A lone tryptophan, set in a loop beside helices rich in acidic residues, marked one edge of the site on the target, the UPF0435 protein GWCH70_0415 from Bacillales. The binder was a nanobody of 114 residues, numbered here sequentially along its chain and not by an antibody scheme. Every verdict on binding, like every structure, came from computation and not from measurement.

Target sequence: MDLSKKSAENVAYMVEKIKEKLKVLNFDAIKPSHFSEEWYDELKDIYEMVMRKNTFSPSEMQAIAEELGNLRKK

Starting nanobody: QVQLVESGGGLVQAEGSLRLSCLVSGDYSTNNFLGWYRQAPGKQREFVARINALGDQKYADSVRGRFTISKDNSKKTLYLQMGSLQPEDTAVYYCRLIYGGIYWGQGTQVTVSS

Folding the sequences together gives this model.
Amino acid sequence: MDLSKKSAENVAYMVEKIKEKLKVLNFDAIKPSHFSEEWYDELKDIYEMVMRKNTFSPSEMQAIAEELGNLRKK
Amino acid sequence: QVQLVESGGGLVQAEGSLRLSCLVSGDYSTNNFLGWYRQAPGKQREFVARINALGDQKYADSVRGRFTISKDNSKKTLYLQMGSLQPEDTAVYYCRLIYGGIYWGQGTQVTVSS
Repeated sequence: MDLSKKSAENVAYMVEKIKEKLKVLNFDAIKPSHFSEEWYDELKDIYEMVMRKNTFSPSEMQAIAEELGNLRKK
Repeated sequence: QVQLVESGGGLVQAEGSLRLSCLVSGDYSTNNFLGWYRQAPGKQREFVARINALGDQKYADSVRGRFTISKDNSKKTLYLQMGSLQPEDTAVYYCRLIYGGIYWGQGTQVTVSS
């Protein structure tokens, strides 16, 4: 997957992979349709960080959820 | 409301160093994206560095290895340590925050003389 290309398909892919990695944390309310390409690079930063880490503390989970919330469409 | 105030700019000789600060006033969450951008005369504003809530850092290729972004949540302050400065680093430097919206500071001038 070439995430260097900004696209709606890559946005959806990244959101779904984040949800898969963190599924034990009940992130089901987050949907790919909530995100646009506007903040693509910022979403990619979250994606890369999430995929790189093996475990997450409760405070890290809250931070990830809040950062994703900052990137949603309004 | 959120306001961003940059400081620490100035005139410096090539190969010198500067540290920029960006004070965030008003609502501040530790769970935000903070970054530095710059704009040279006659050019578009360009990305310099950003840092997320977990401390993950990203840099433009042109500054990687020379600049370091950091933040101090207790002081609500974003920093940019700039080393090995070159004349092409001359620009107005802007602090940016993403927190329920996008916020920019007024900018601080950095001038690097040869």

In the starting model, the nanobody's first binding loop, CDR1, lay against target residues including Glu42, Ile46, Glu66 and Glu67. CDR2 covered the target's Met49 and Ile64 and paired with nearby charges, while CDR3 reached the target's Trp39, Asn70 and Leu71. Each mutant was built on, and compared with, the best sequence found up to that point, called the working design.

The first mutant carried Ile102Thr in CDR3, and judged against the starting nanobody, its predicted hold on the target was far firmer. Isoleucine had rested against target Trp39, whereas threonine formed a hydrogen bond with it, which suggested that a small polar side chain suited this edge of the site. Elsewhere, binder Phe33 gained contact with target Asp45, binder Arg50 met target Glu42, and binder Asn52 hydrogen-bonded to target Glu67. This mutant became the working design.

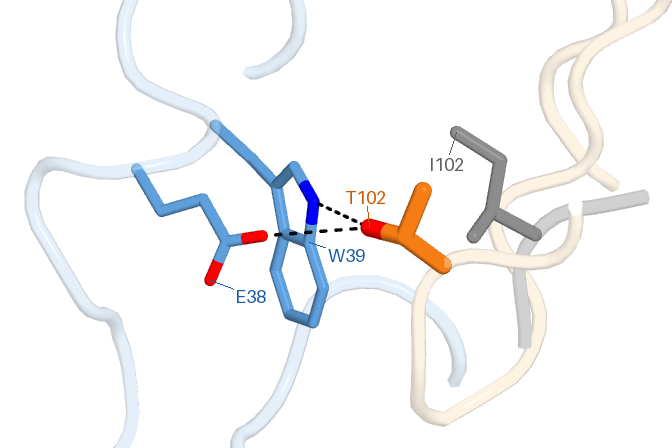
Ile102Thr is shown with the old side chain in gray, the new one in orange, and target Glu38 and Trp39 in blue. These views use one predicted model apiece and draw its polar contacts as dashes; the discussion ignores those that don't recur across predictions.

The complex formed with Asn32Ser/Gly100Arg was predicted to be tighter than with the working design. In CDR1, Asn32 had only grazed the target, but serine hydrogen-bonded to target Asn70. In CDR3, arginine preserved glycine's backbone-to-backbone bond with that same residue. Binder Ser29 gained a hydrogen bond to target Glu66, and target Glu67 exchanged its bond with binder Asn52 for one with the backbone of binder Phe33. A better-anchored CDR1 was a possible explanation, although the two changes were not separated. Both were carried forward.

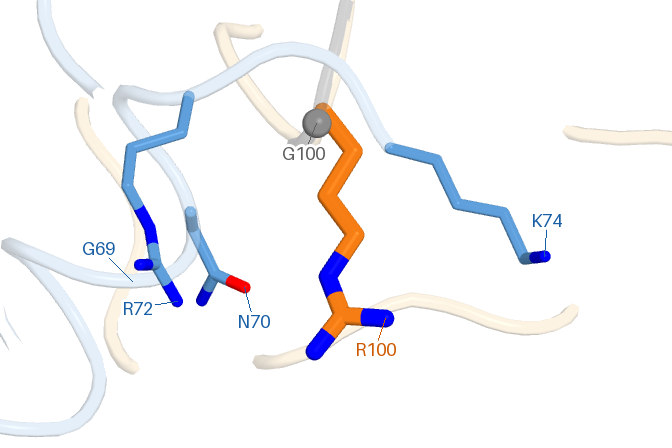
Gly100Arg is shown with target Gly69, Asn70, Arg72 and Lys74.

After Phe33Pro/Asn52Leu, the modelled interface was plausibly as stable as before. Proline still touched target Glu42, Glu67 and Leu71, but gave up phenylalanine's contacts with Asp45 and Ile46 and, having no amide hydrogen, the backbone bond to Glu67. In CDR2, leucine replaced a scarcely engaged asparagine and settled against target Asp45, Ile46, Met49 and Glu67. One change may therefore have made up for the other. The working design was left unaltered.

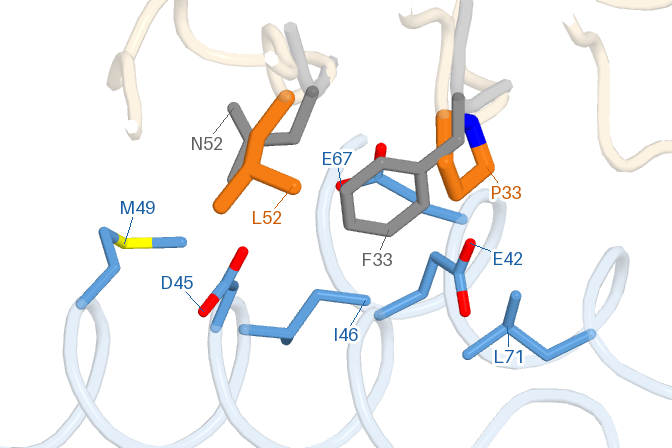
Phe33Pro/Asn52Leu is shown with target Glu42, Asp45, Ile46, Met49, Glu67 and Leu71.

Set against the working design, the Arg100Asp mutant had a far looser predicted hold. Aspartate formed a salt bridge with target Lys74, but the backbone bond to target Asn70 disappeared, as did the contacts of binder Ser32 and Tyr99 with that residue. The backbone of binder Phe33 also released target Glu67. A peripheral charge pair seemed a poor exchange for this network, and arginine was retained.

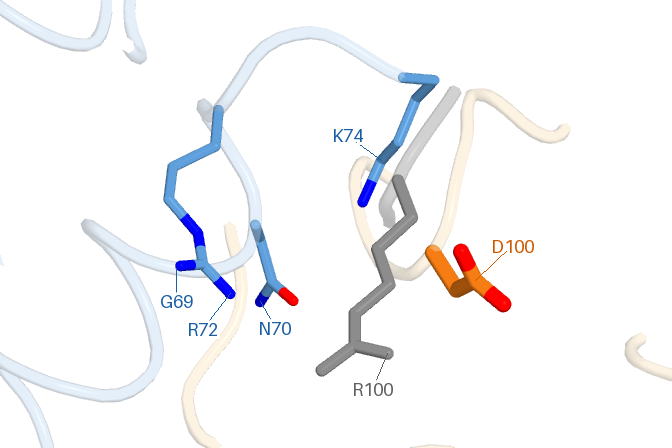
Arg100Asp is shown with target Gly69, Asn70, Arg72 and Lys74.

With Phe33Ser/Tyr99Gly, the complex was expected to be looser than with the working design. Serine hydrogen-bonded to target Glu67 but covered none of the surface that phenylalanine had, including the nonpolar Ile46 and Leu71. In CDR3, glycine left only glancing contact where tyrosine had leaned on target Asn70. The salt bridges from binder Lys58 to target Asp45 and from binder Arg96 to target Glu42 were also lost, although binder Arg50 formed one with Glu42. Either loss of bulk could have contributed, and neither change was kept.

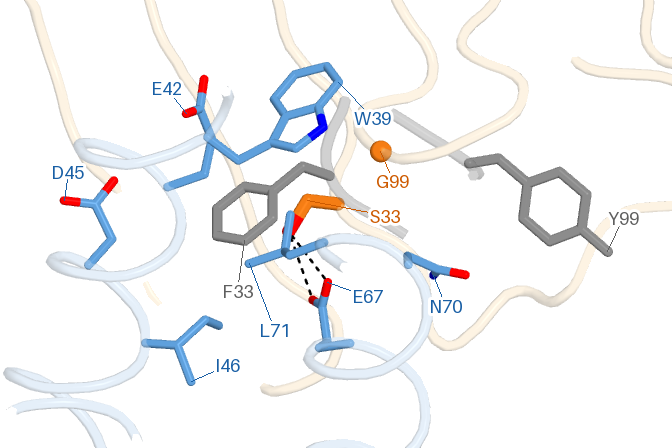
Phe33Ser/Tyr99Gly is shown with target residues including Glu42, Ile46, Glu67, Asn70 and Leu71.

Phe33Leu/Lys58Arg left an interface computed to be far less stable. Leucine reached only target Glu42 and Glu67, losing touch with Asp45, Ile46 and Leu71. In CDR2, arginine kept lysine's salt bridge to target Asp45 and added one to Glu48, while the backbones of binder Asn31 and Arg100 lost their bonds to target Asn70. The added charge pairing evidently did not rescue the mutant, which was discarded, but the cost could not be assigned to either change alone.

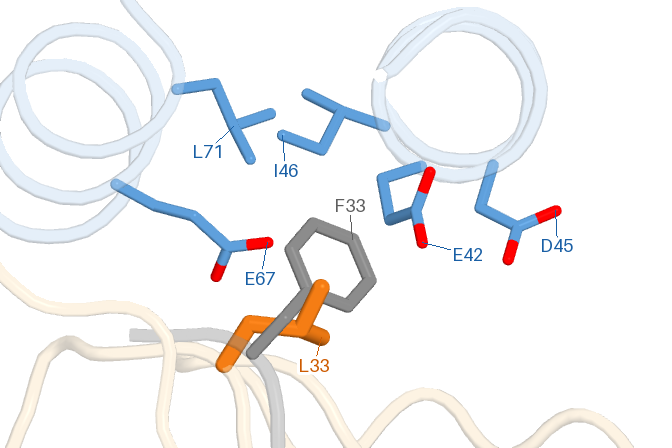
Phe33Leu is shown with target Glu42, Asp45, Ile46, Glu67 and Leu71.

The predicted grip of the Phe33His/Asp56Glu mutant was much weaker than that of the working design. Histidine touched target Glu42 and hydrogen-bonded to Glu67, but no longer met Asp45, Ile46 or Leu71. In CDR2, glutamate maintained aspartate's salt bridge with target Arg52 and added contact with Met49. A smaller, more polar ring may have matched the nonpolar patch poorly, though the longer acid could also have been responsible. The pair was dropped.

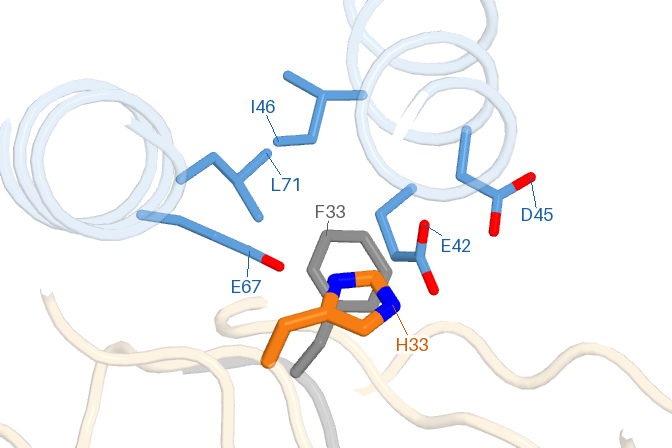
Phe33His is shown among target Glu42, Asp45, Ile46, Glu67 and Leu71.

The nanobody bearing Phe33Leu/Asp56Asn was predicted to form a far looser complex. Here leucine contacted only target Glu42, and the neutral asparagine lay against target Met49 without the salt bridge to Arg52. Hydrogen bonds from binder Thr102 to target Trp39 and from the binder Asn31 backbone to target Asn70 also vanished. Reduced packing and the missing charge were both plausible causes, and the working design stood.

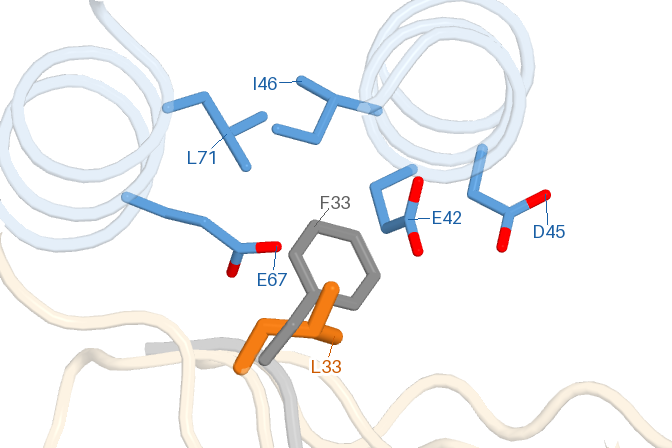
Phe33Leu is shown beside target Glu42, Asp45, Ile46, Glu67 and Leu71.

Following Tyr99Leu, the interface was modelled as about equally stable. Leucine rested on target Asn70 as tyrosine had, implying that this contact did not require an aromatic ring. Binder Arg100 made new contacts with target Asn70, Arg72 and the Lys73 backbone, while binder Phe33 lost its backbone bond to target Glu67. With no net advantage, tyrosine stayed.

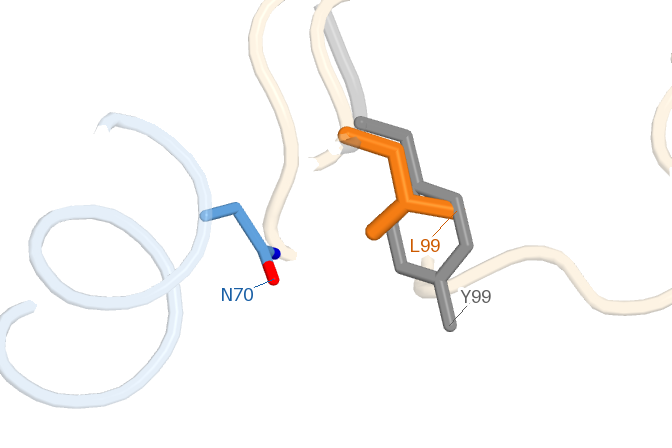
Tyr99Leu is shown with target Asn70.

Relative to the working design, Asn31Met in CDR1 gave a far looser computed hold. Methionine preserved the packing against target Ala63 and Glu66 and the backbone bond to Asn70, but lacked asparagine's side-chain hydrogen bond to Glu66. Because no other contact changed, the result pointed to the value of an amide donating to that carboxylate. Asparagine was kept.

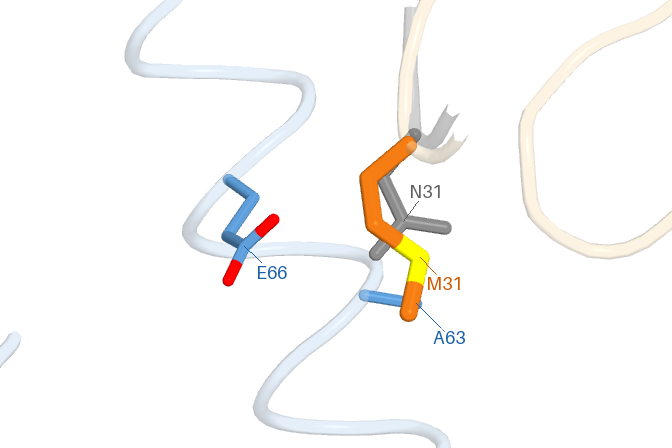
Asn31Met is shown with target Ala63 and Glu66.

The complex containing Asn52Leu/Ile98Val was predicted to be tighter than that of the working design. Where asparagine had hardly reached the target, leucine lay across Asp45, Ile46, Met49 and Glu67, and binder Phe33 gave up its packing on Asp45, Ile46 and Glu67. In CDR3, the smaller valine kept isoleucine's contacts with target Trp39 and Leu71 but not Glu42. Binder Asn31 also gained a backbone-to-backbone bond with target Glu67. Better coverage of the nonpolar surface between the helices was a reasonable inference, though neither change was tested alone. Both entered the working design.

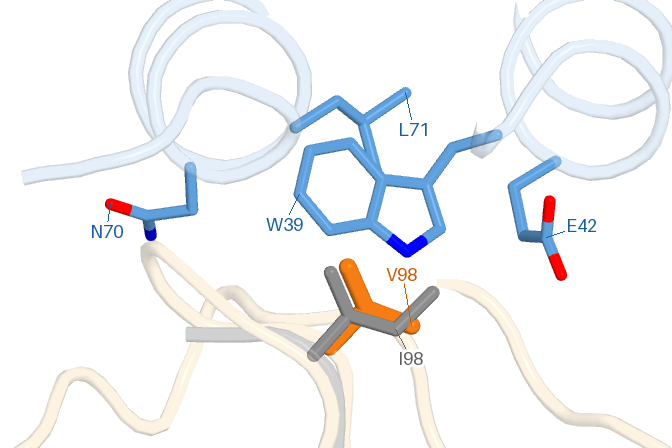
Ile98Val is shown with target Trp39, Glu42, Asn70 and Leu71.

With Lys58Arg alone, the interface was expected to be far less stable. Arginine retained the salt bridge to target Asp45, packed against it and hydrogen-bonded to its backbone. However, binder Arg50 lost its packing on that residue, and target Glu67 lost both its contact with binder Leu52 and its bond to the binder Phe33 backbone, even as Phe33 regained packing. The bulkier charged group may have unsettled its neighbours, and lysine remained.

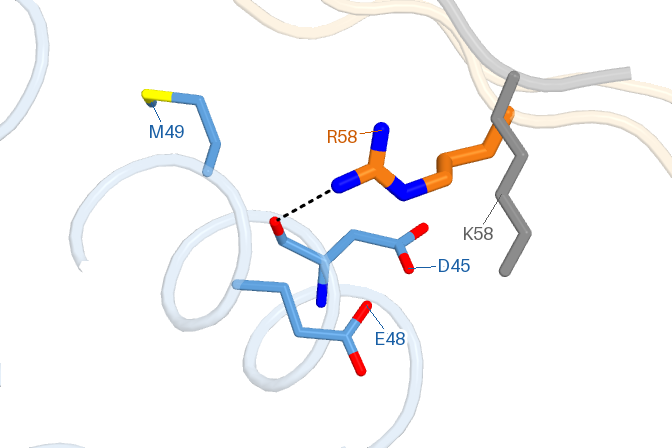
Lys58Arg is shown with target Asp45, Glu48 and Met49.

Compared with the working design, the Tyr99Asp mutant held the target far more loosely in prediction. Aspartate only brushed target Asn70, and the backbones of binder Asn31 and Phe33 lost their bonds to target Glu67. Since leucine had been tolerated here, the likely faults were too little nonpolar bulk, an added negative charge near an acidic site, or both. The change was not adopted.

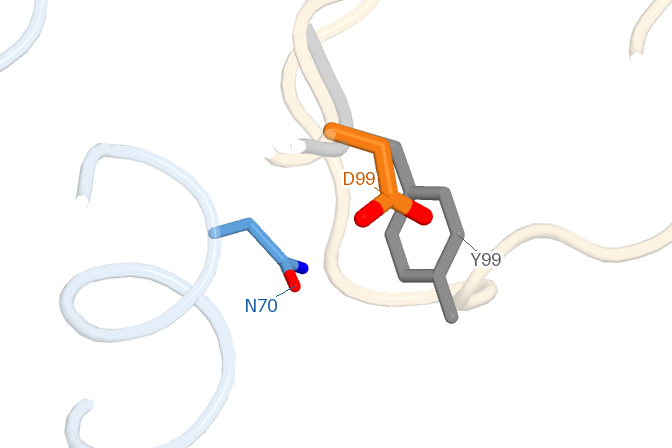
Tyr99Asp is shown beside target Asn70.

Phe33Tyr/Arg50Lys produced a complex computed to be much looser. Tyrosine kept contact with target Glu42 and added packing and a hydrogen bond at Asp45, but the backbone bond to Glu67 was lost. In CDR2, lysine reproduced arginine's packing and salt bridge with target Asp45, and binder Lys58 gained a bridge to target Glu48. These contacts did not readily explain so large a decline or reveal which change caused it. Both were set aside.

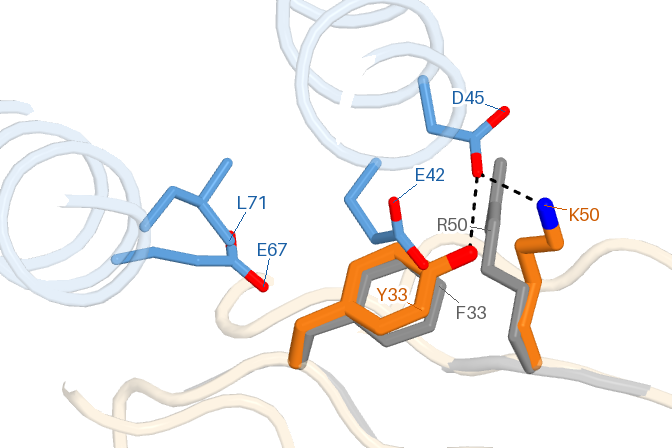
Phe33Tyr/Arg50Lys is shown with target Glu42, Asp45, Glu67 and Leu71.

After Ala53His in CDR2, the predicted interface was far less stable. Histidine preserved the backbone bond to target Glu67 but not alanine's packing against it. The backbones of binder Asn31 and Phe33 also released Glu67, and binder Ser32 lost its bond to target Asn70. The ring was probably too large to fit without disturbing CDR1, so alanine stayed.

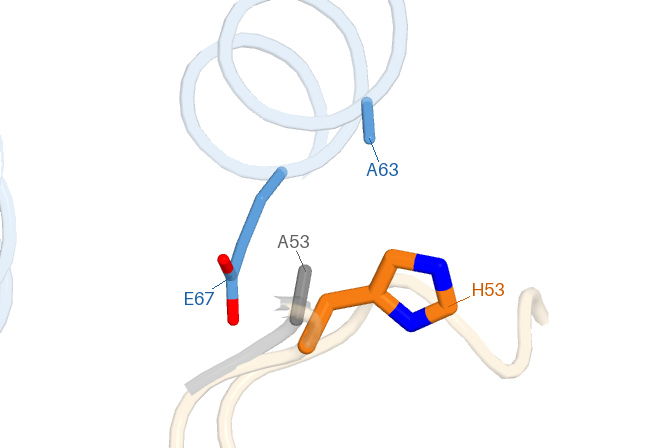
Ala53His is shown with target Ala63 and Glu67.

Judged against the working design, the Asp56Glu mutant's modelled hold was far looser. Glutamate, like aspartate, touched target Met49 and paired with Arg52, so its own contacts did not account for the result. Further away, binder Phe33 gained packing but lost its backbone bond to target Glu67, while binder Leu52 and Arg50 no longer packed against target Glu67 and Asp45, respectively. The extra methylene may have shifted the loop, and the change was rejected.

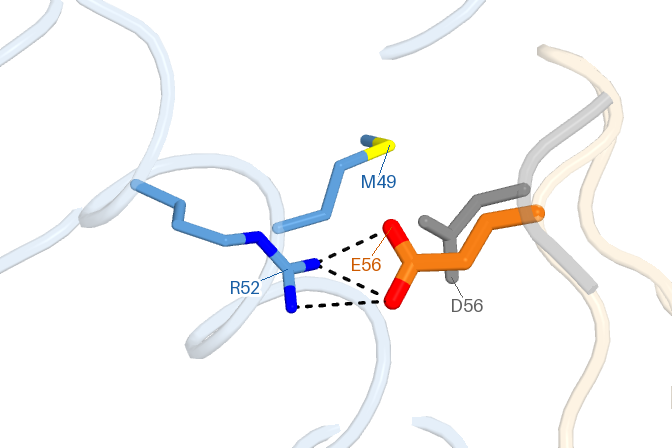
Asp56Glu is shown with target Met49 and Arg52.

The best design overall carried Asn32Ser/Asn52Leu/Ile98Val/Gly100Arg/Ile102Thr. It was predicted to bind far better than the starting nanobody, and its interface was modelled with confidence.

Final nanobody: QVQLVESGGGLVQAEGSLRLSCLVSGDYSTNSFLGWYRQAPGKQREFVARILALGDQKYADSVRGRFTISKDNSKKTLYLQMGSLQPEDTAVYYCRLVYRGTYWGQGTQVTVSS

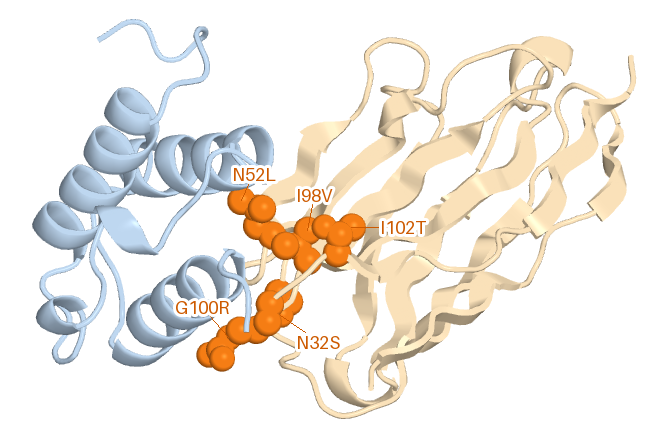
The whole final complex is shown with the target in pale blue, the binder in pale orange, and the side chains that differ from the start as orange spheres.

Taken together, the predictions favored a binder that covered the target's nonpolar patch while hydrogen-bonding to its Glu66, Glu67 and Asn70. Those bonds came from binder Ser29, Asn31 and Ser32 and from the backbone at positions 31, 33, 53 and 100. Packing came from phenylalanine at binder position 33, leucines at 52 and 54, a small alanine at 53, valine at 98, and tyrosine or leucine at 99. At the margins, the models favored a small polar threonine at 102 facing target Trp39, binder Arg50 and Lys58 opposite target Asp45, binder Arg96 opposite target Glu42, and the short acid Asp56 opposite target Arg52.

The predictions disfavored aspartate at binder position 99 or 100, methionine at 31, a bulky ring at 53, and even the charge-conserving enlargements at 56 and 58. Replacements of binder Phe33 always came with a second change, and all fared worse except proline accompanied by leucine at 52. New salt bridges did not make up for losses in packing or in the hydrogen bonds around target Glu67 and Asn70.